Binding a nanobody to the archaeal protein RBG13Loki_4075

The target is the UPF0147 protein RBG13Loki_4075, from Archaea, and its sequence is: MPRQTKTSKAAEAQKAIDNTVYMLDLIISDNQVPRNIRRTADEAKTALQNAKETPAVRASNAISLLDDLSNDPNCPVHTRTQIYQALSHLETIQD

The binder is a nanobody, and the starting design reads: QVQLQESGGGLVQPGGSLRLSCAASGRTDGILASSWFRQAPGKEREFVATALVRRDRRFYADSVQGRFTVSRDNAKNTVYLQMNSLKPEDTAVYYCAINLRRPAPGYYDYWGQGTQVTVSS

Predicted structure:
């Protein structure tokens, strides 16, 4: 099996971040989603775009925020499935 | 491309159990999540359960929590849905869906054809 290089690992992480941001933007722009949930999704997006942190730290911070949302009983079911999709990508980011 | 084949559906009495399988074939490397949805006649398709592969996390719709269990056999590229304490309201066509690493943006990348589950006296 080919071994990943530092550059390839960074590219993989960025793709996972991009997929996650796409899903978060769907949540943020959905006026049917409660405001506090949209705000927390926006905070997760901000954490993913914080260039001062490594991708693993960005992912860890975003995962924590999204876990909180997925456990919120007021989170609509369709939004929870979007959060699960985002988590599936974020969890691929290696330390 | 990936092909998904559901199996294990059928007719069962209330309180009974069924185990659904969804076998993935083709380009199956990079599956990140496997999910189950269901659709009853005249209703919208609804989420049932999902299994996230990397950290082995599982999530369920409120209506099935405690009765259904999703699991994966990574060697066989197969996801299962164990359905216990079945109720008439569980009657539906059950679909599996997967997400792949680096798909085009979207909700789910591939869907199966569905398997019928009927819970009736």

Every structure and every binding outcome described here is computed by a structure prediction model, not measured. Residues are numbered sequentially along each chain as shown, not by an antibody scheme.

The first mutant carries three replacements: Arg54Lys and Arg55Ile in CDR2, and Arg102Lys in CDR3. It is predicted to bind far more weakly than the starting design, which stays the best design so far. There, Arg54 lies against the target's Glu91 and Thr92, Arg55 against Glu91, and Arg102 forms a salt bridge with Glu12. The mutant's placement is too uncertain for its new contacts to be read. Isoleucine cannot offer Glu91 a positive charge, which may contribute, but the three effects cannot be separated.

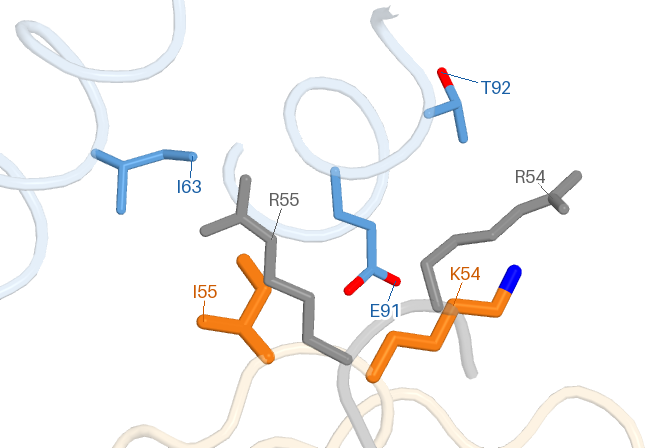
Close-up of Arg54Lys and Arg55Ile, with the old side chains in gray, the new ones in orange and the target's Ile63, Glu91 and Thr92 in blue. Throughout, dashed lines are the polar contacts of just the one model drawn; the text goes by what most predictions agree on, which may be fewer bonds.

The next mutant has a single replacement in CDR1, Leu32Val. It is predicted to bind far more weakly, so the starting design is kept. Leu32 nestles against the target's Ser88, His89 and Thr92. Valine is also nonpolar but smaller, and probably fills this space less well. The model does not settle on a reliable pose, so that remains an inference.

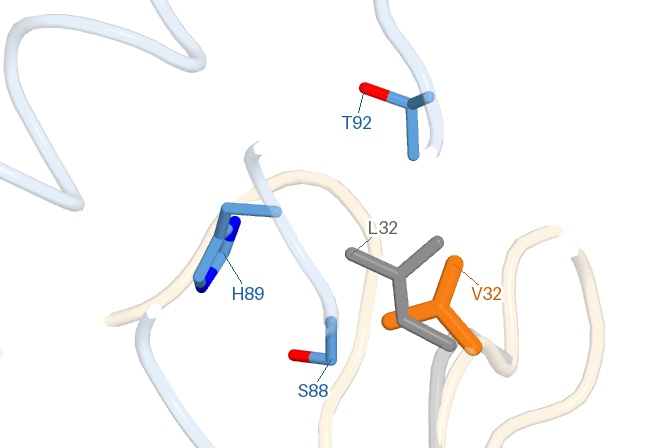
Close-up of Leu32Val, laid onto the earlier design's pose, with the target's Ser88, His89 and Thr92.

Another triple mutant combines Leu52Trp and Arg55Lys in CDR2 with Arg102Asn in CDR3. Again the prediction is far weaker binding, and the starting design is retained. In it, Leu52 rests on the target's Leu87, Arg55 on Glu91, and Arg102 pairs with Glu12. Tryptophan is much bulkier than leucine, and asparagine has no charge to pair with Glu12. Either change could hurt, but without a dependable pose the blame cannot be assigned.

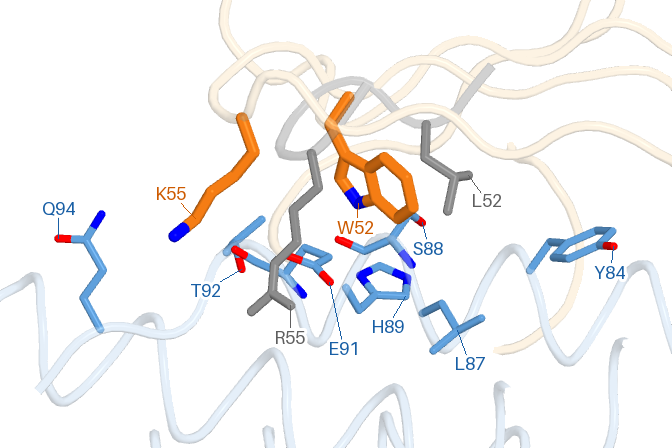
Close-up of Leu52Trp and Arg55Lys, with target residues including Leu87, Glu91 and Thr92.

Pro105Phe changes one residue of CDR3. This mutant is predicted to bind about as tightly as the starting design, which keeps its place. Pro105 sits against the target's Tyr22, whereas Phe105 finds no lasting contact with the target. Losing that contact at so little predicted cost suggests that, in this version of the loop, it contributes little.

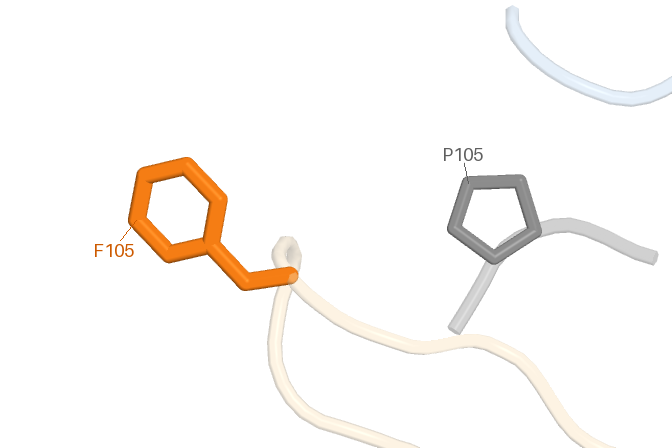
Close-up of Pro105Phe, with the old binder laid onto the new pose and no target residue close enough to be drawn.

Two CDR3 replacements come next, Gly106Ser and Tyr108Phe. Together they are predicted to bind far more weakly, and the starting design carries on. Gly106 has no steady contact with the target, while Tyr108 both leans on Gln85 and hydrogen-bonds to it. Phenylalanine keeps the ring but lacks the hydroxyl group, so it cannot replace a hydrogen bond made through that group. Serine at position 106 may matter as well, and the uncertain pose leaves the question open.

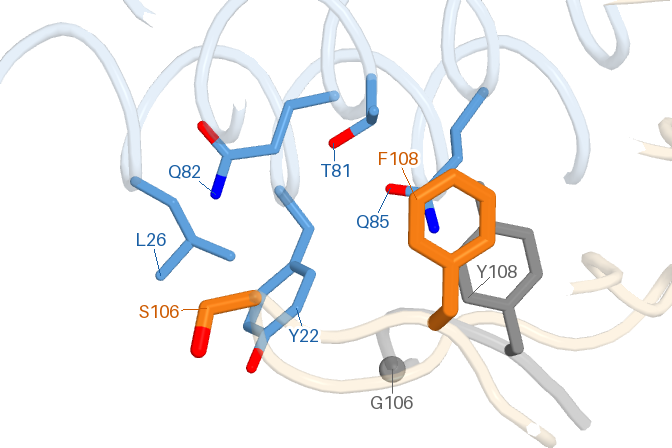
Close-up of Tyr108Phe and Gly106Ser, with target residues including Tyr22 and Gln85.

The following mutant joins Leu52Phe in CDR2 to Asn99Tyr and Gly106Ile in CDR3. It is predicted to bind far more weakly than the starting design, which is not displaced. Leu52 covers the target's Leu87, Asn99 only grazes Gln85, and Gly106 makes no steady contact. All three replacements add bulk, which may be hard to accommodate, but the pose is too doubtful to show where.

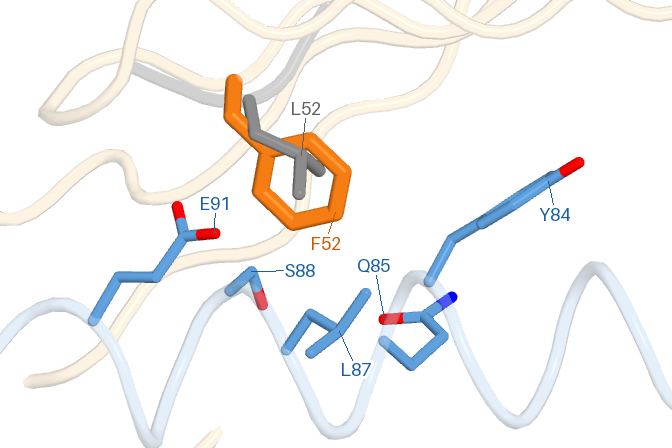
Close-up of Leu52Phe, laid onto the earlier design's pose, with target residues including Tyr84, Leu87 and Glu91.

Leu32Tyr in CDR1 is paired with Tyr107Ile in CDR3. The prediction is far weaker binding, leaving the starting design in front. Leu32 has its contacts with the target's Ser88, His89 and Thr92, while Tyr107 makes only slight contact with Met23 and Gln85. Tyrosine is larger and more polar than leucine and may not suit the same space. The pair was not split, however, and no confident structure shows the result.

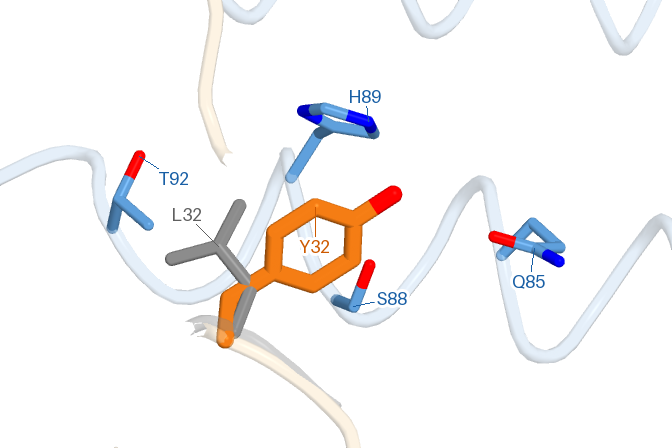
Close-up of Leu32Tyr, laid onto the earlier design's pose, with the target's Gln85, Ser88, His89 and Thr92.

Phe59Leu is a lone replacement in CDR2. This mutant is predicted to bind far more weakly, and the starting design remains the reference. Phe59 lies against the target's Tyr84, so two aromatic residues meet there. Leucine is nonpolar but smaller and has no ring, a likely reason for the loss, although the model gives no firm pose to confirm it.

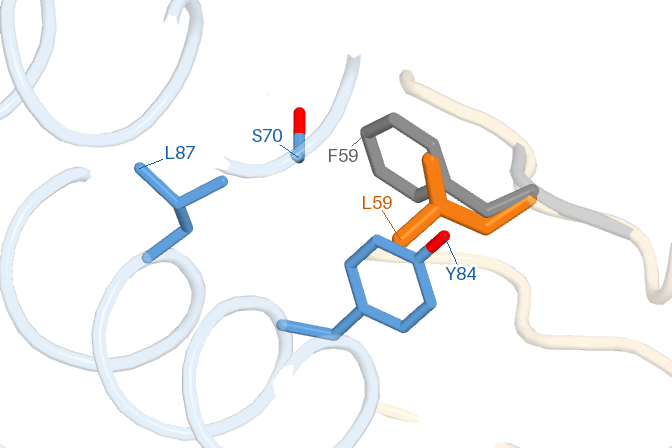
Close-up of Phe59Leu, laid onto the earlier design's pose, with the target's Ser70, Tyr84 and Leu87.

Arg54Phe, in CDR2, is also made alone. It is predicted to bind more tightly than the starting design and becomes the best design so far. Phe54 touches the same two target residues as Arg54 did, Glu91 and Thr92. The contacts therefore do not explain the gain; they show only that a positive charge is not required at this position.

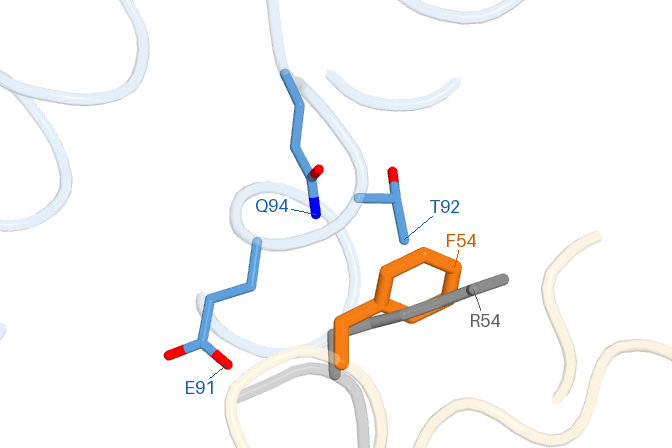
Close-up of Arg54Phe, with the target's Glu91, Thr92 and Gln94.

On that background, a mutant combines Arg58Thr in CDR2 with Leu100Asp and Tyr107Glu in CDR3. It is predicted to bind more tightly still and is carried forward. Residue 58 has no steady target contact before or after, and residue 100 only brushes His89 in both forms. Tyr107 gives up a backbone hydrogen bond to Gln85, leaving Glu107 in slight contact with it. Meanwhile the unchanged Asn99 gains a side-chain hydrogen bond to the target's Ser88, which may help. Which replacement deserves credit is unknown.

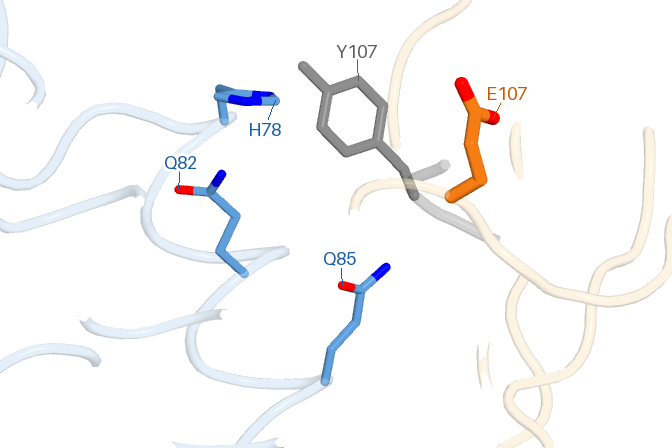
Close-up of Tyr107Glu, with the target's His78, Gln82 and Gln85.

Pro103Gln and Tyr108Lys both alter CDR3. The pair is predicted to bind more tightly, and it becomes the best design so far. Pro103 had rested on the target's Asn19; Gln103 instead hydrogen-bonds to Asn19 through its backbone. Lys108 loses the contact Tyr108 had with Gln85. Nearby, the backbone of Arg102 gains a hydrogen bond to Lys15, and Pro105 now also meets Asp18. These added contacts may outweigh the one lost, though the two replacements were not tested apart.

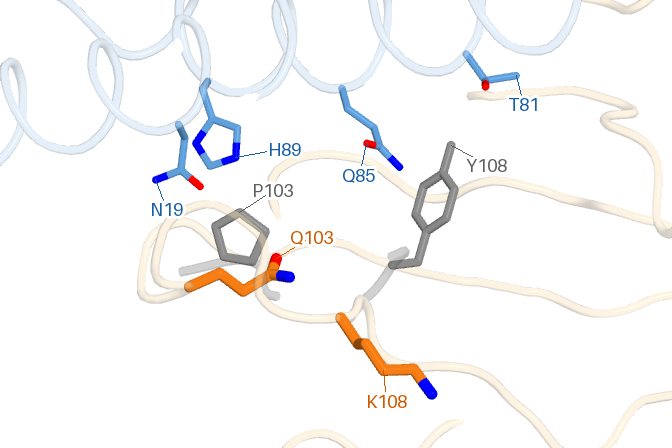
Close-up of Pro103Gln and Tyr108Lys, with the target's Asn19, Thr81, Gln85 and His89.

Ala33Thr is a single replacement in CDR1. Its predicted binding is about the same, so the best design so far stands. Ala33 just reaches the target's Ser88; Thr33 touches Ser88 and Tyr84, both lightly. Leu52 also gains contact with Ser88, and Arg101 with Thr92. These modest additions bring no clear predicted benefit.

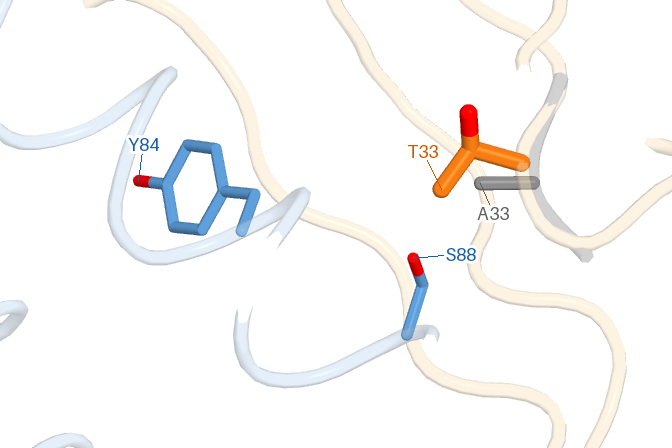
Close-up of Ala33Thr, with the target's Tyr84 and Ser88.

The next mutant puts acids at two positions: Leu32Asp in CDR1 and Phe54Glu in CDR2. It is predicted to bind far more weakly and is not carried forward. Asp32 keeps Ser88 but loses His89, while Glu54 still lies against the target's Glu91 and Thr92. The pose shifts, bringing some new contacts but losing the salt bridges from Asp62 to Arg80 and from Arg101 to Glu12, as well as the Asn99 hydrogen bond to Ser88. Glu54 probably suffers repulsion from Glu91, but its share of the loss cannot be isolated.

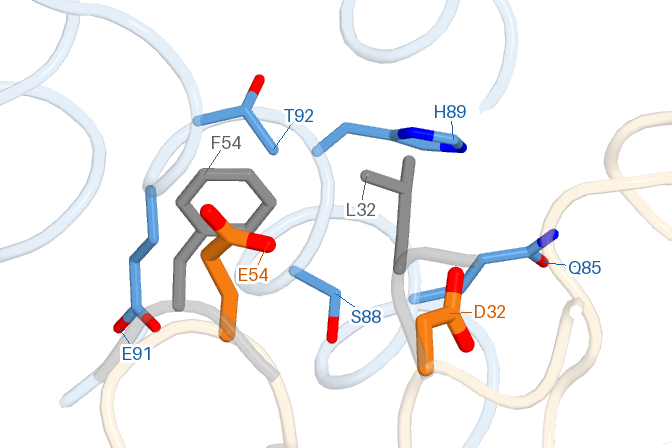
Close-up of Phe54Glu and Leu32Asp, with the target's Gln85, Ser88, His89, Glu91 and Thr92.

Asp100Tyr revisits CDR3 on its own. This mutant is predicted to bind more weakly than the best design so far, which is kept. Both Asp100 and Tyr100 make only slight contact with the target's His89, and Leu32 even gains contact with Thr92. The listed contacts do not account for the drop.

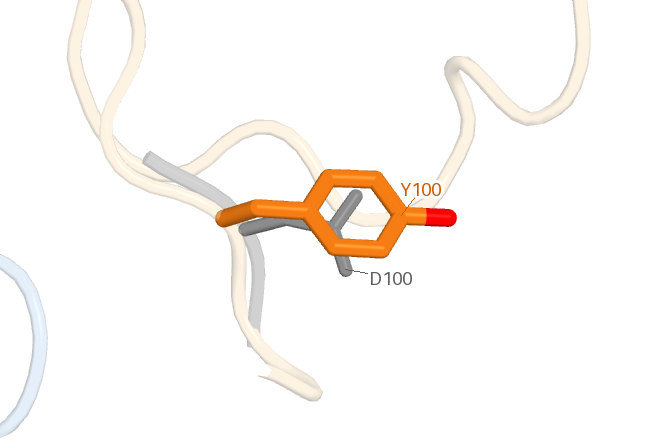
Close-up of Asp100Tyr, with no target residue close enough to be drawn.

Gln103Leu and Pro105Asn are made together in CDR3. The prediction is far weaker binding, and the best design so far is unchanged. Leu103 loses the backbone hydrogen bond to Asn19 and merely skims that residue. Asn105 keeps Tyr22 but gives up Asp18 and Asn19. The Arg101 salt bridge with Glu12 and the Arg102 backbone hydrogen bond to Lys15 vanish too. With this many contacts gone, a weaker interface is unsurprising, but neither replacement can be singled out.

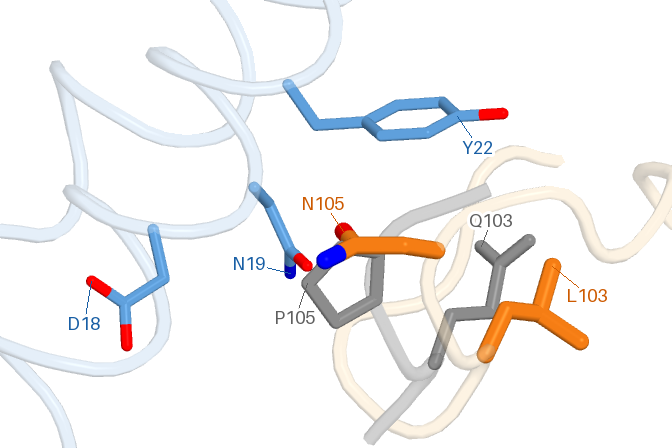
Close-up of Pro105Asn and Gln103Leu, with the target's Asp18, Asn19 and Tyr22.

Asn99Lys is a lone replacement in CDR3. It is predicted to bind more weakly, so Asn99 stays. The asparagine's hydrogen bond to the target's Ser88 is replaced by lysine's contacts with Gln85 and His89. Asp109 also loses its hydrogen bond to Gln85. Two polar links disappear, and the new contacts apparently do not compensate.

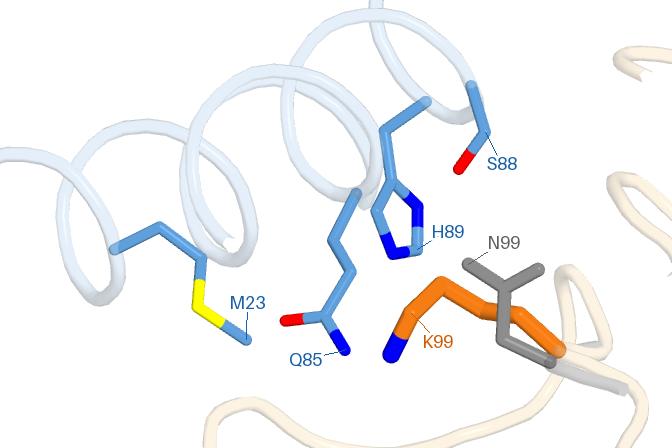
Close-up of Asn99Lys, with the target's Met23, Gln85, Ser88 and His89.

Arg101Trp, also in CDR3, is made alone. Its predicted binding is about the same, and the best design so far keeps Arg101. The salt bridge with the target's Glu12 is gone, but Trp101 lies against Met1, Pro2 and Glu12. Asp29 and Gln103 also gain backbone hydrogen bonds, to Met1 and Lys15 respectively. The large nonpolar surface of tryptophan may offset the lost charge pairing.

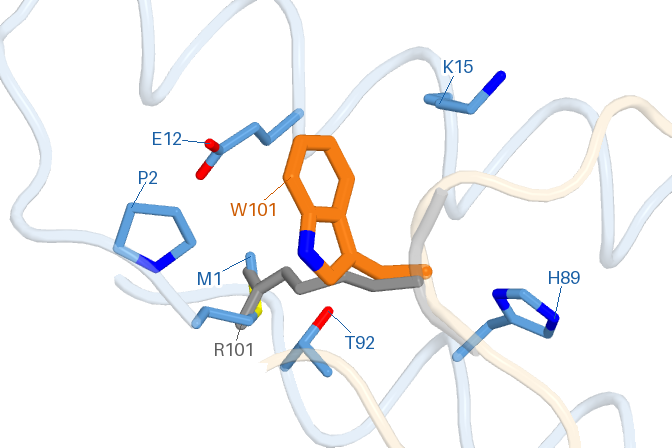
Close-up of Arg101Trp, with target residues including Met1, Pro2 and Glu12.

Another mutant unites Asp29Ser in CDR1, Phe54Gly in CDR2 and Asn99Tyr in CDR3. It is predicted to bind far more weakly, and the best design so far is retained. Residue 29 has no steady target contact in either form. Gly54, without a side chain, loses Thr92 and hardly meets Glu91. Tyr99 trades the Ser88 hydrogen bond for one to His89 and touches Met23, Gln85 and His89. Backbone hydrogen bonds from Arg102 and Gln103 are lost, as is the contact between Pro105 and Asp18. Losing the ring at position 54 is a plausible part of the cause, not a proven one.

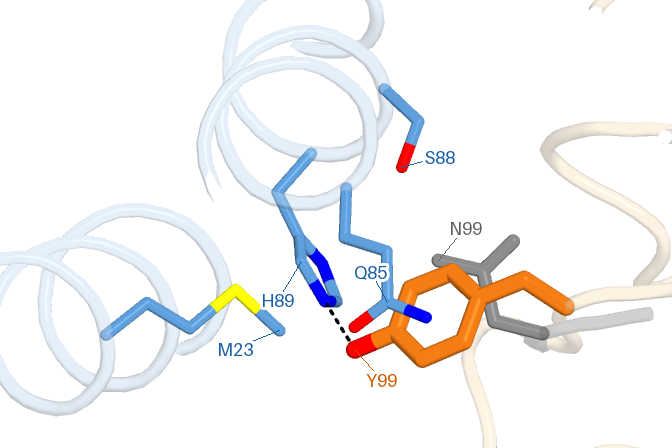
Close-up of Asn99Tyr, with the target's Met23, Gln85, Ser88 and His89.

The overall best is therefore the mutant that added Pro103Gln and Tyr108Lys to the earlier gains. It differs from the start by Arg54Phe, Arg58Thr, Leu100Asp, Pro103Gln, Tyr107Glu and Tyr108Lys, and is predicted to bind far more tightly than the start. Its sequence is: QVQLQESGGGLVQPGGSLRLSCAASGRTDGILASSWFRQAPGKEREFVATALVFRDRTFYADSVQGRFTVSRDNAKNTVYLQMNSLKPEDTAVYYCAINDRRQAPGEKDYWGQGTQVTVSS

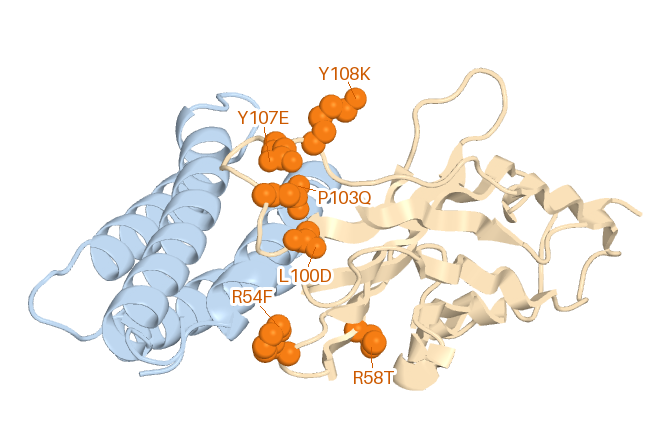
The whole final complex, with the target in pale blue, the binder in pale orange and the side chains that differ from the start as orange spheres.

What the predictions favor for this target is a nonpolar center flanked by charge pairs and hydrogen bonds. In CDR1, position 32 favors leucine, set against the target's Ser88 and His89: valine alone is predicted to be much worse, and tyrosine and aspartate fail in combinations. In CDR2, position 59 favors phenylalanine against Tyr84, since leucine alone costs a great deal. Position 54 favors phenylalanine beside Glu91 and Thr92; glutamate and glycine there appear only in poor combinations, so the case against them is weaker. Leu52, over the target's Leu87, is best left alone, although its larger aromatic substitutes were never tested singly.

Charge matters around this center. Arg57 pairs with the target's Asp67 and Glu91, and Asp62 with Arg80; neither was varied, so their importance is inferred from contacts alone. Arg101 pairs with Glu12, but tryptophan is predicted to serve about equally well, so that charge is not essential.

In CDR3, position 99 favors a small polar side chain such as asparagine, which can hydrogen-bond to Ser88; lysine alone is worse. Position 100 favors aspartate over tyrosine, for reasons the contacts do not reveal. Glutamine at 103 and proline at 105 accompany a loop whose backbone reaches Lys15 and Asn19, and changing both together is costly. Phenylalanine at 105 was neutral in the starting design, but was not retried in the improved loop. Lysine at 108 is acceptable alongside Gln103, even without a steady contact of its own. The main things to avoid are trimming or adding polarity to the nonpolar center, placing an acid near Glu91, and judging a replacement by its contact count alone.